# Substitutions in a minibinder against a Streptomyces carrier domain

The site studied on this carrier domain-containing protein from Streptomyces posed a mixed chemical problem. Its largely helical surface placed lysine and arginine side chains alongside small polar residues and exposed hydrophobic ones, so a partner had to cover nonpolar atoms while accommodating charges that are costly to remove from water.

Target sequence: MQTDTTPGELTDRVRAIWAEVLGRSDFSDSESFFETGGHSLLASKVMARLGRAVGTRLSMQLIFDHRTVEQLAAAVQAQLAAGAAAAAPETTTA

Starting sequence of the 93-residue, three-helix minibinder: SGPFDALSPGELRNIRRNVREFVEEVLELPSVSDAAHKLAITPPGEEPTPAQAREAIKFLEQFLDILRDLGEYDLAERLERKLNRFKEEARNQ

A model of the two together, with the target as the first chain:
Amino acid sequence: MQTDTTPGELTDRVRAIWAEVLGRSDFSDSESFFETGGHSLLASKVMARLGRAVGTRLSMQLIFDHRTVEQLAAAVQAQLAAGAAAAAPETTTA
Amino acid sequence: SGPFDALSPGELRNIRRNVREFVEEVLELPSVSDAAHKLAITPPGEEPTPAQAREAIKFLEQFLDILRDLGEYDLAERLERKLNRFKEEARNQ
Repeated sequence: MQTDTTPGELTDRVRAIWAEVLGRSDFSDSESFFETGGHSLLASKVMARLGRAVGTRLSMQLIFDHRTVEQLAAAVQAQLAAGAAAAAPETTTA
Repeated sequence: SGPFDALSPGELRNIRRNVREFVEEVLELPSVSDAAHKLAITPPGEEPTPAQAREAIKFLEQFLDILRDLGEYDLAERLERKLNRFKEEARNQ
């Protein structure tokens, strides 16, 4: 069920997932995933878990383009909003 | 024991899909410069430095072991050949 998700709520989810995957929580929301011990395998775990948490598939490209907790949360929020708009039947379907 | 031993089957399936899709995108890139941009190592509109090109290649090499651990052997072989071409490009800079 997709309910109103505030930016702060999504940010909290992203932070929790990062902490779980990295095995630590002593990072800020503005530090880069790849500078706090993250690497490609951990990035794949983050995006898989976050996709499951928000109920939709998320491309790994998002964490390369949006490397901090706050940036990634904003990008996911935007994708969820765009996904809701794309679900409306305003475009041609074959 | 691989890096995926502690994961649920559903979690592993999602990881495999995401990794496959990302690597397939990498295979379509024409140059190491495009790879550096895709990884956001090099800002848009700039040419990668030799160090940035090497960083992009090193980052992508992590996917070889990931793909092999996921059983994606054909894709790993294709990525390895692609990265060898990127290394040649970077060496000529």

All structures, and all judgments of whether binding rose, fell or held, came from computation rather than measurement. Each step was made on the best design so far, called the baseline, and compared with it.

## Step 1: N18Y

N18Y, in binder helix 1, was predicted to be deleterious and was not kept. The asparagine had hydrogen-bonded to the backbone of target L58 and rested against target M60. The variant could not be placed reliably on the target, but a tyrosine is plausibly too long to reproduce a backbone bond made by a short amide.

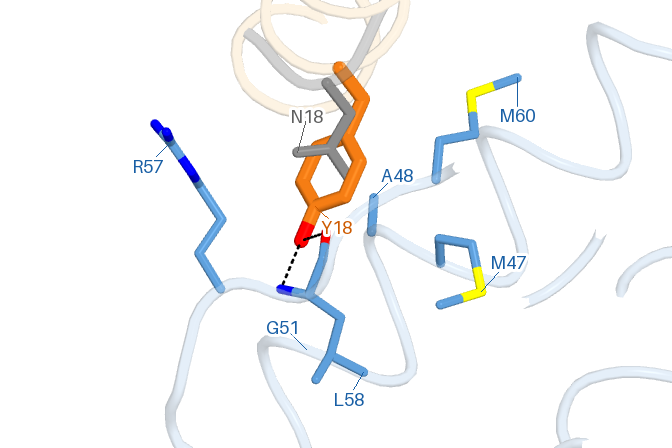
Binder N18Y near target M47, A48, G51, R57, L58 and M60, with the old side chain in gray, the new one in orange and target residues in blue. Here and below, any dashes link polar atoms that lie close in one sampled model; some don't hold up in repeat predictions, and the text doesn't count them.

## Step 2: E21F

Computed binding went down with E21F in helix 1, and the baseline stood. The glutamate had formed a salt bridge with target R57, which an uncharged ring cannot do. Loss of that pairing was a likely cause, although the modelled complex was too uncertain to show what the phenylalanine did.

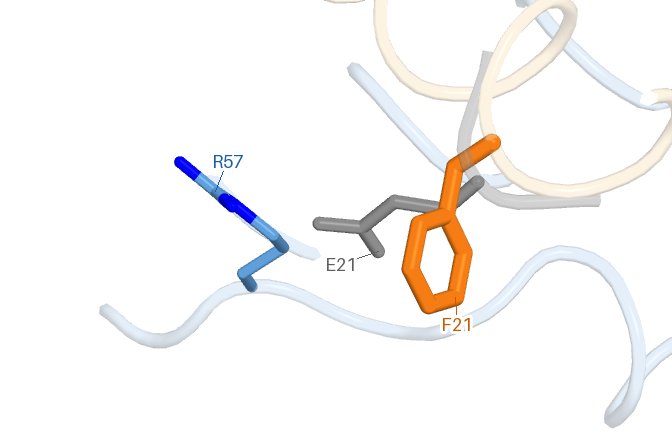
Binder E21F beside target R57.

## Step 3: I15L

I15L, in helix 1, gave a far better predicted binder and became the baseline. Both isomers lay against target S44, K45 and A48. The new contacts appeared nearby: the backbone of binder A6 hydrogen-bonded to target R49, binder L7 met the same arginine, and binder E11 reached target R52. Leucine branches farther from the backbone than isoleucine and generally suits helices better, so it may have let this end of the binder settle more closely against the target helix.

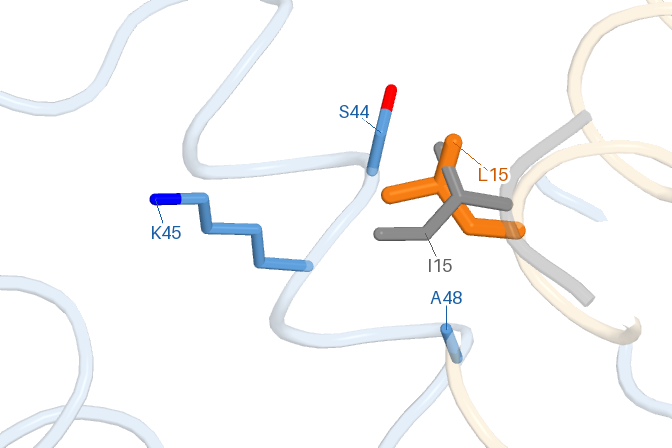
Binder I15L against target S44, K45 and A48.

## Step 4: E21P

E21P was predicted to be strongly deleterious and was discarded. It removed the salt bridge to target R57, and no dependable binding geometry emerged. Proline also lacks the backbone amide hydrogen that a helix uses, so distortion of helix 1 may have added to the cost of losing the charge.

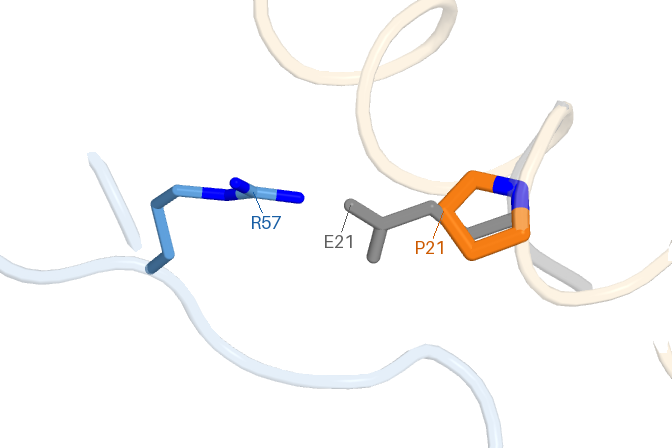
Binder E21P near target R57, with the variant laid onto the earlier design's pose.

## Step 5: L15A

With L15A, computed binding fell sharply, and leucine was retained. The leucine had covered target S44, K45 and A48, whereas the alanine variant had no well-defined placement. A lone methyl group was probably too small to fill the space between the binder and target helices.

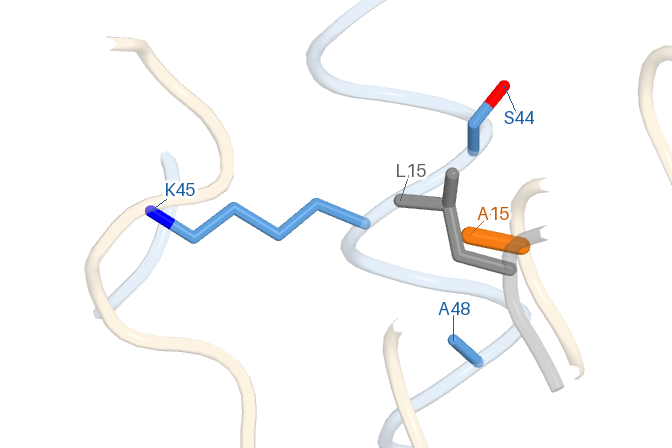
Binder L15A facing target S44, K45 and A48.

## Step 6: A6D and A40R

The loop substitutions A6D and A40R were together predicted to be beneficial, and both entered the baseline. Binder D6 kept the backbone hydrogen bond to target R49, leaned on target K45 and formed salt bridges with both. Binder A40 had only grazed target F64 and R67, while the arginine lay against target D65 and paired with its charge. Each substitution thus supplied a complementary charge, but neither was tested alone, so the gain could not be assigned to either.

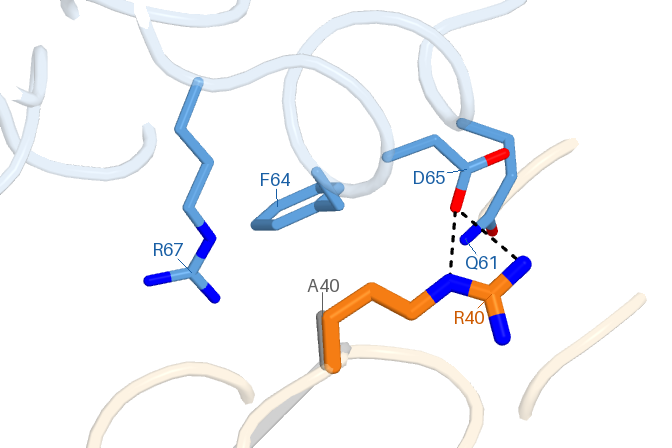
Binder A40R among target Q61, F64, D65 and R67.

## Step 7: F22D

F22D, in helix 1, produced a far poorer predicted binder and was rejected. In the baseline, the ring sat against target M60 and F64. The variant's position was uncertain, but a short carboxylate would be expected both to lose this hydrophobic contact and to resist burial beside nonpolar side chains.

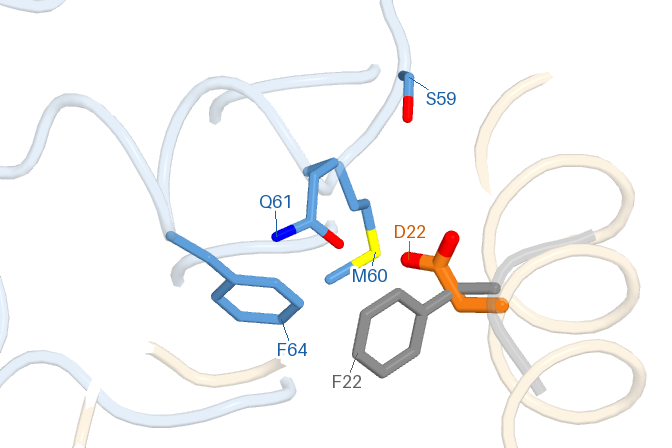
Binder F22D near target S59, M60, Q61 and F64.

## Step 8: D6E

D6E was predicted to be neutral, and aspartate stayed. The longer acid preserved the contact and salt bridge with target K45 but lost the salt bridge and backbone hydrogen bond to target R49. Binder L7 also lost touch with target K45. This loop evidently tolerated some rearrangement, at least while it kept an acidic side chain.

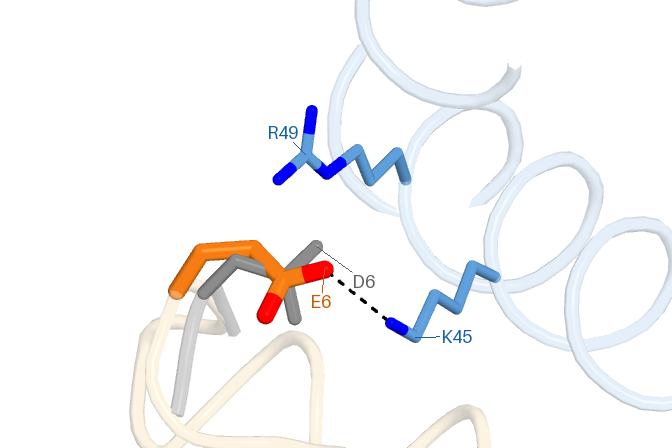
Binder D6E beside target K45 and R49.

## Step 9: F63M

Computed binding was essentially unchanged by F63M in helix 3, which was not adopted. Methionine retained the phenylalanine's contacts with target S40 and M60 but not F64. Elsewhere, binder L15 gained contact with target A48 and binder F59 with target H39. Binder D6 no longer rested on target K45, and binder R13 no longer sat near the like charge of target R52. These gains and losses may have offset one another.

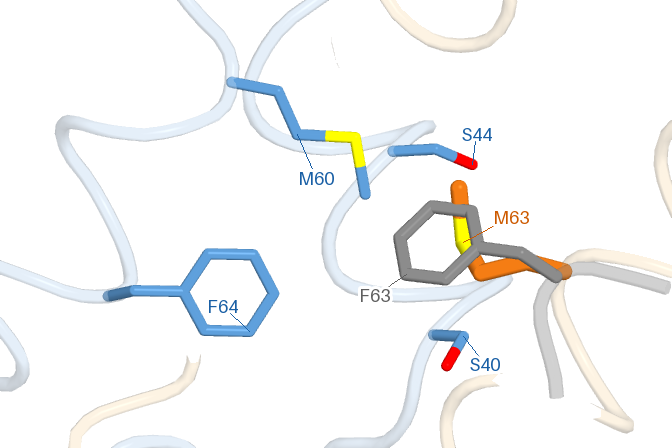
Binder F63M among target S40, S44, M60 and F64.

## Step 10: Q62T

Q62T, in helix 3, gave a comparable predicted binder and left the baseline in place. Glutamine had lain against target S40 and hydrogen-bonded to both its backbone and side chain. Threonine kept only the side-chain bond, and the backbone bond from binder F59 to that serine also disappeared. A smaller polar residue appeared sufficient here.

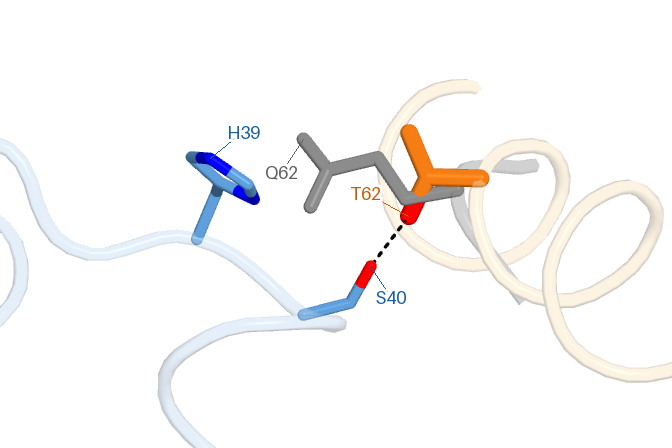
Binder Q62T next to target H39 and S40.

## Step 11: F63Y

The predicted effect of F63Y was neutral, so phenylalanine remained. Tyrosine still touched target S40, but exchanged the contacts with target M60 and F64 for a hydrogen bond to target S44. The polar interaction may have compensated for the lost nonpolar ones.

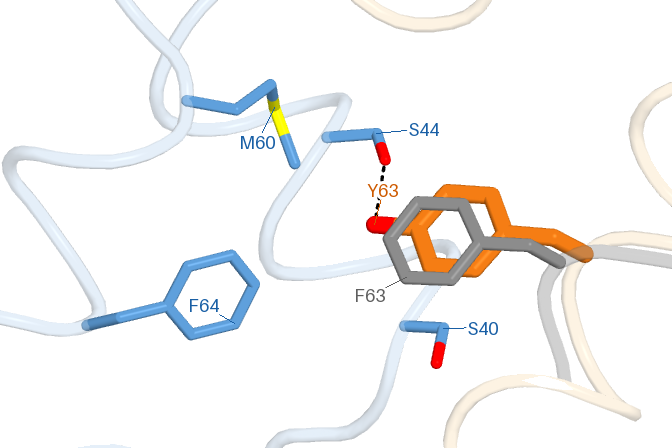
Binder F63Y among target S40, S44, M60 and F64.

## Step 12: E25R

E25R, in helix 1, left computed binding about level and was not carried forward. The glutamate had only brushed target Q61, and the arginine found no persistent partner. Tolerance of a charge reversal was consistent with a position at the margin of the interface.

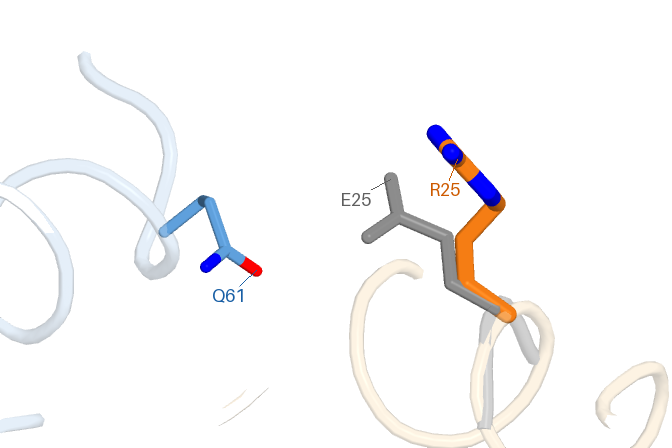
Binder E25R near target Q61.

## Step 13: F59I

Computed binding went up with F59I in helix 3, and this variant became the baseline. Isoleucine preserved the backbone hydrogen bond to target S40 and the contact with target F64, while giving up the ring's contact with target F34. The contacts alone did not explain the gain, although a smaller hydrophobic side chain may have fitted with less strain.

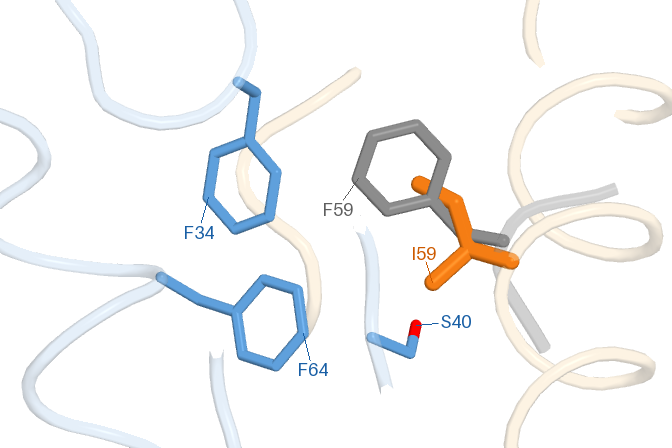
Binder F59I with target F34, S40 and F64.

## Step 14: G10M and N14V

G10M and N14V, both in helix 1, were jointly predicted to be neutral, and neither was kept. Methionine lay along target R52, which the glycine had scarcely reached. Valine stayed against target A48 but lost the asparagine's hydrogen bond to its backbone. The two effects may have cancelled, or both may have been small.

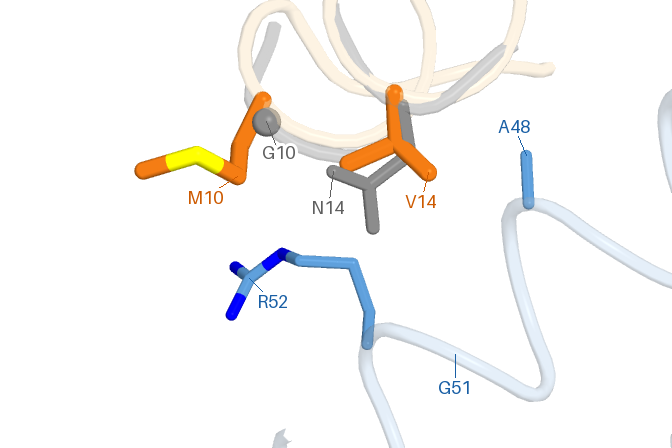
Binder N14V and G10M near target A48, G51 and R52.

## Step 15: S8W and L15T

Combining S8W with L15T gave a poorer predicted binder, and the baseline was retained. In the loop before helix 1, tryptophan made fuller contact with target R52 than serine had. Threonine only skimmed target S44 and A48, whereas leucine had sat firmly against target S44 and K45. Binder N14 lost its contact and hydrogen bond with target A48 and met target R57 instead, while binder E11 gained contact with target A48 and a salt bridge to target R52. Looser packing at binder position 15 would agree with the L15A result, but a cost from the tryptophan could not be excluded.

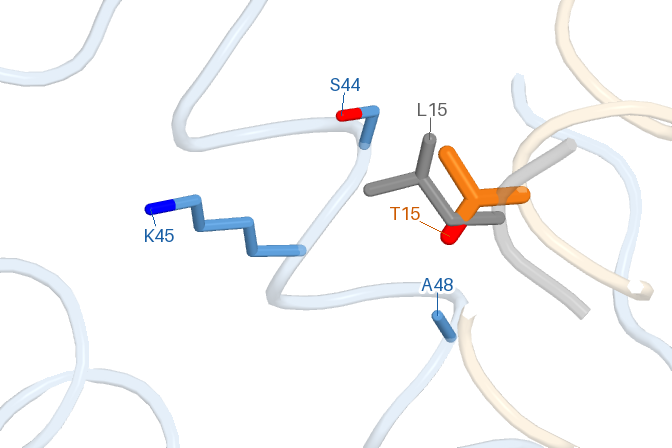
Binder L15T facing target S44, K45 and A48.

## Step 16: S8N

S8N made no appreciable difference to computed binding and was not adopted. Serine and asparagine each made only glancing contact with target R52, suggesting that neither small polar side chain contributed much from this loop position.

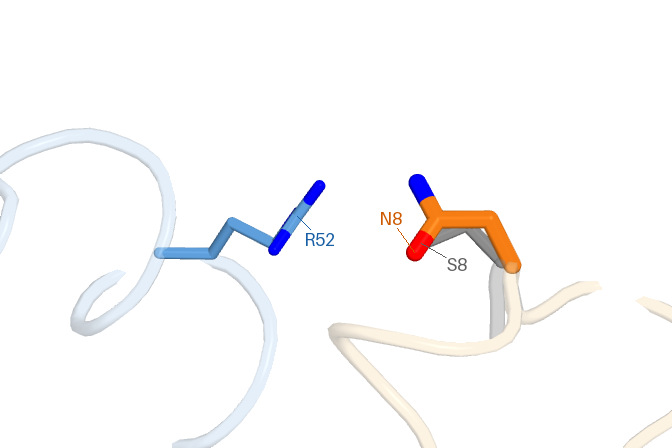
Binder S8N beside target R52.

## Step 17: E21Q and F22H

Together, E21Q and F22H were predicted to be strongly deleterious, and both were dropped. Glutamine lost the salt bridge to target R57 and formed no lasting replacement. Histidine still touched target M60 and F64, but left target Q61 and contacted target S40, forming a hydrogen bond there.

The binder also shifted on the target. Binder F4 gained contact with target K45, and binder N18 met target S59 and bonded to the backbone of target M60. Binder D6 lost its packing against target K45 and its backbone bond to target R49, and binder N14 lost its bond to the backbone of target A48. Either the missing charge or the more polar ring could have been responsible, since earlier steps had found both positions sensitive.

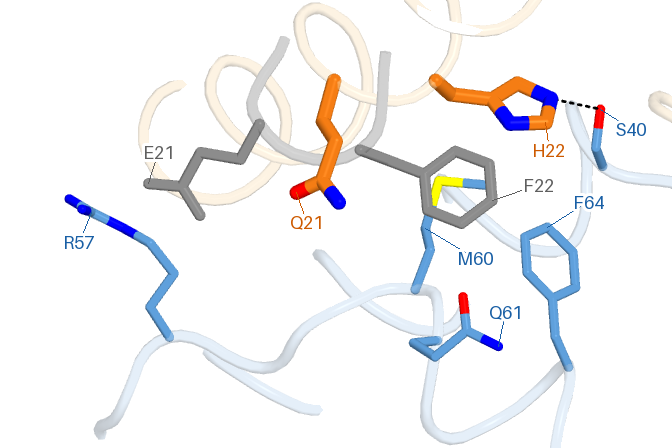
Binder F22H and E21Q with target S40, R57, M60, Q61 and F64.

## Step 18: G10D and L15T

Computed binding went down when G10D was paired with L15T, so the baseline stood. Glycine had been marginally in reach of target R52, and aspartate made no stable contact. Threonine again replaced leucine's close fit with a light touch on target S44 and A48, and binder N14 again lost its hold on A48. New interactions of binder E11 with target A48, and of binder R40 with the backbone of target D65, did not make up the difference. L15T was common to two unfavorable pairs and was therefore the likelier cause, though it was never tested alone.

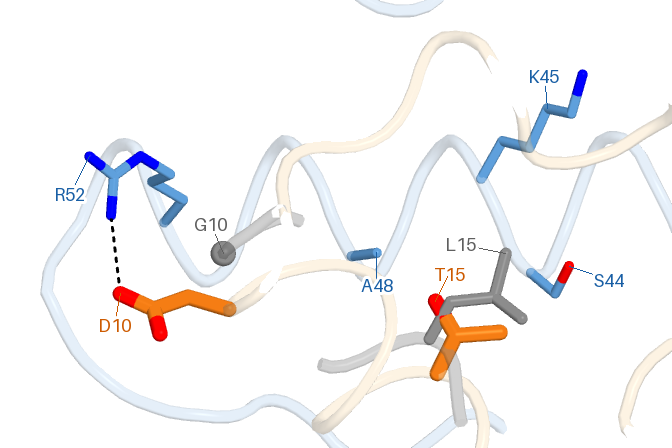
Binder L15T and G10D near target S44, K45, A48 and R52.

## Final design: A6D, I15L, A40R and F59I

The best design overall was the baseline set in step 13, which carried A6D, I15L, A40R and F59I. It was a far better predicted binder than the starting design, and its interface was modelled with confidence.

Final sequence: SGPFDDLSPGELRNLRRNVREFVEEVLELPSVSDAAHKLRITPPGEEPTPAQAREAIKILEQFLDILRDLGEYDLAERLERKLNRFKEEARNQ

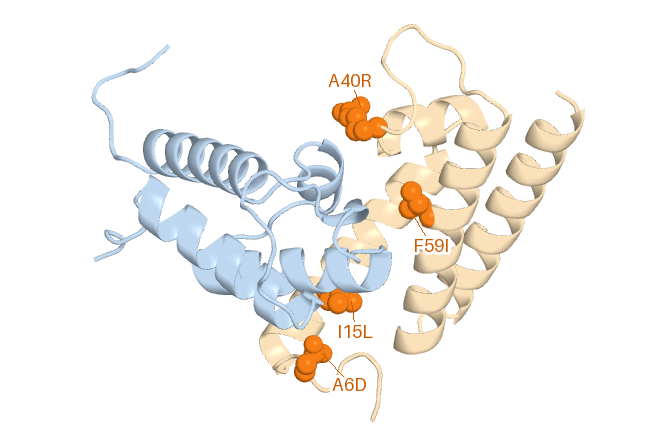
The whole final complex, with the target in pale blue, the binder in pale orange and side chains that differ from the start as orange spheres.

## What the predictions favored

The predictions favored well-fitted hydrophobic side chains on two parts of the target. Against the helix bearing target S44, K45 and A48, binder position 15 did best with leucine, far ahead of isoleucine or alanine. Around target M60 and F64, the preferred binder residues were phenylalanine at 22 and isoleucine at 59, while position 63 accepted phenylalanine, methionine or tyrosine.

Around these contacts, the models favored complementary polar groups: glutamate at binder position 21 for target R57, and asparagine at 18 for the backbone of target L58. An acid at binder position 6, facing target K45 and R49, and an arginine at 40, facing target D65, were favored as a pair. Either glutamine or threonine at binder position 62 could hydrogen-bond to target S40, and the peripheral binder positions 8, 10 and 25 offered no evident gain in the variants tried.

For predicted binding, the changes to avoid were a small or polar side chain at binder position 15, a bulky ring at 18, loss of the acid at 21 (especially to proline), and a charged or probably even a polar replacement for the phenylalanine at 22.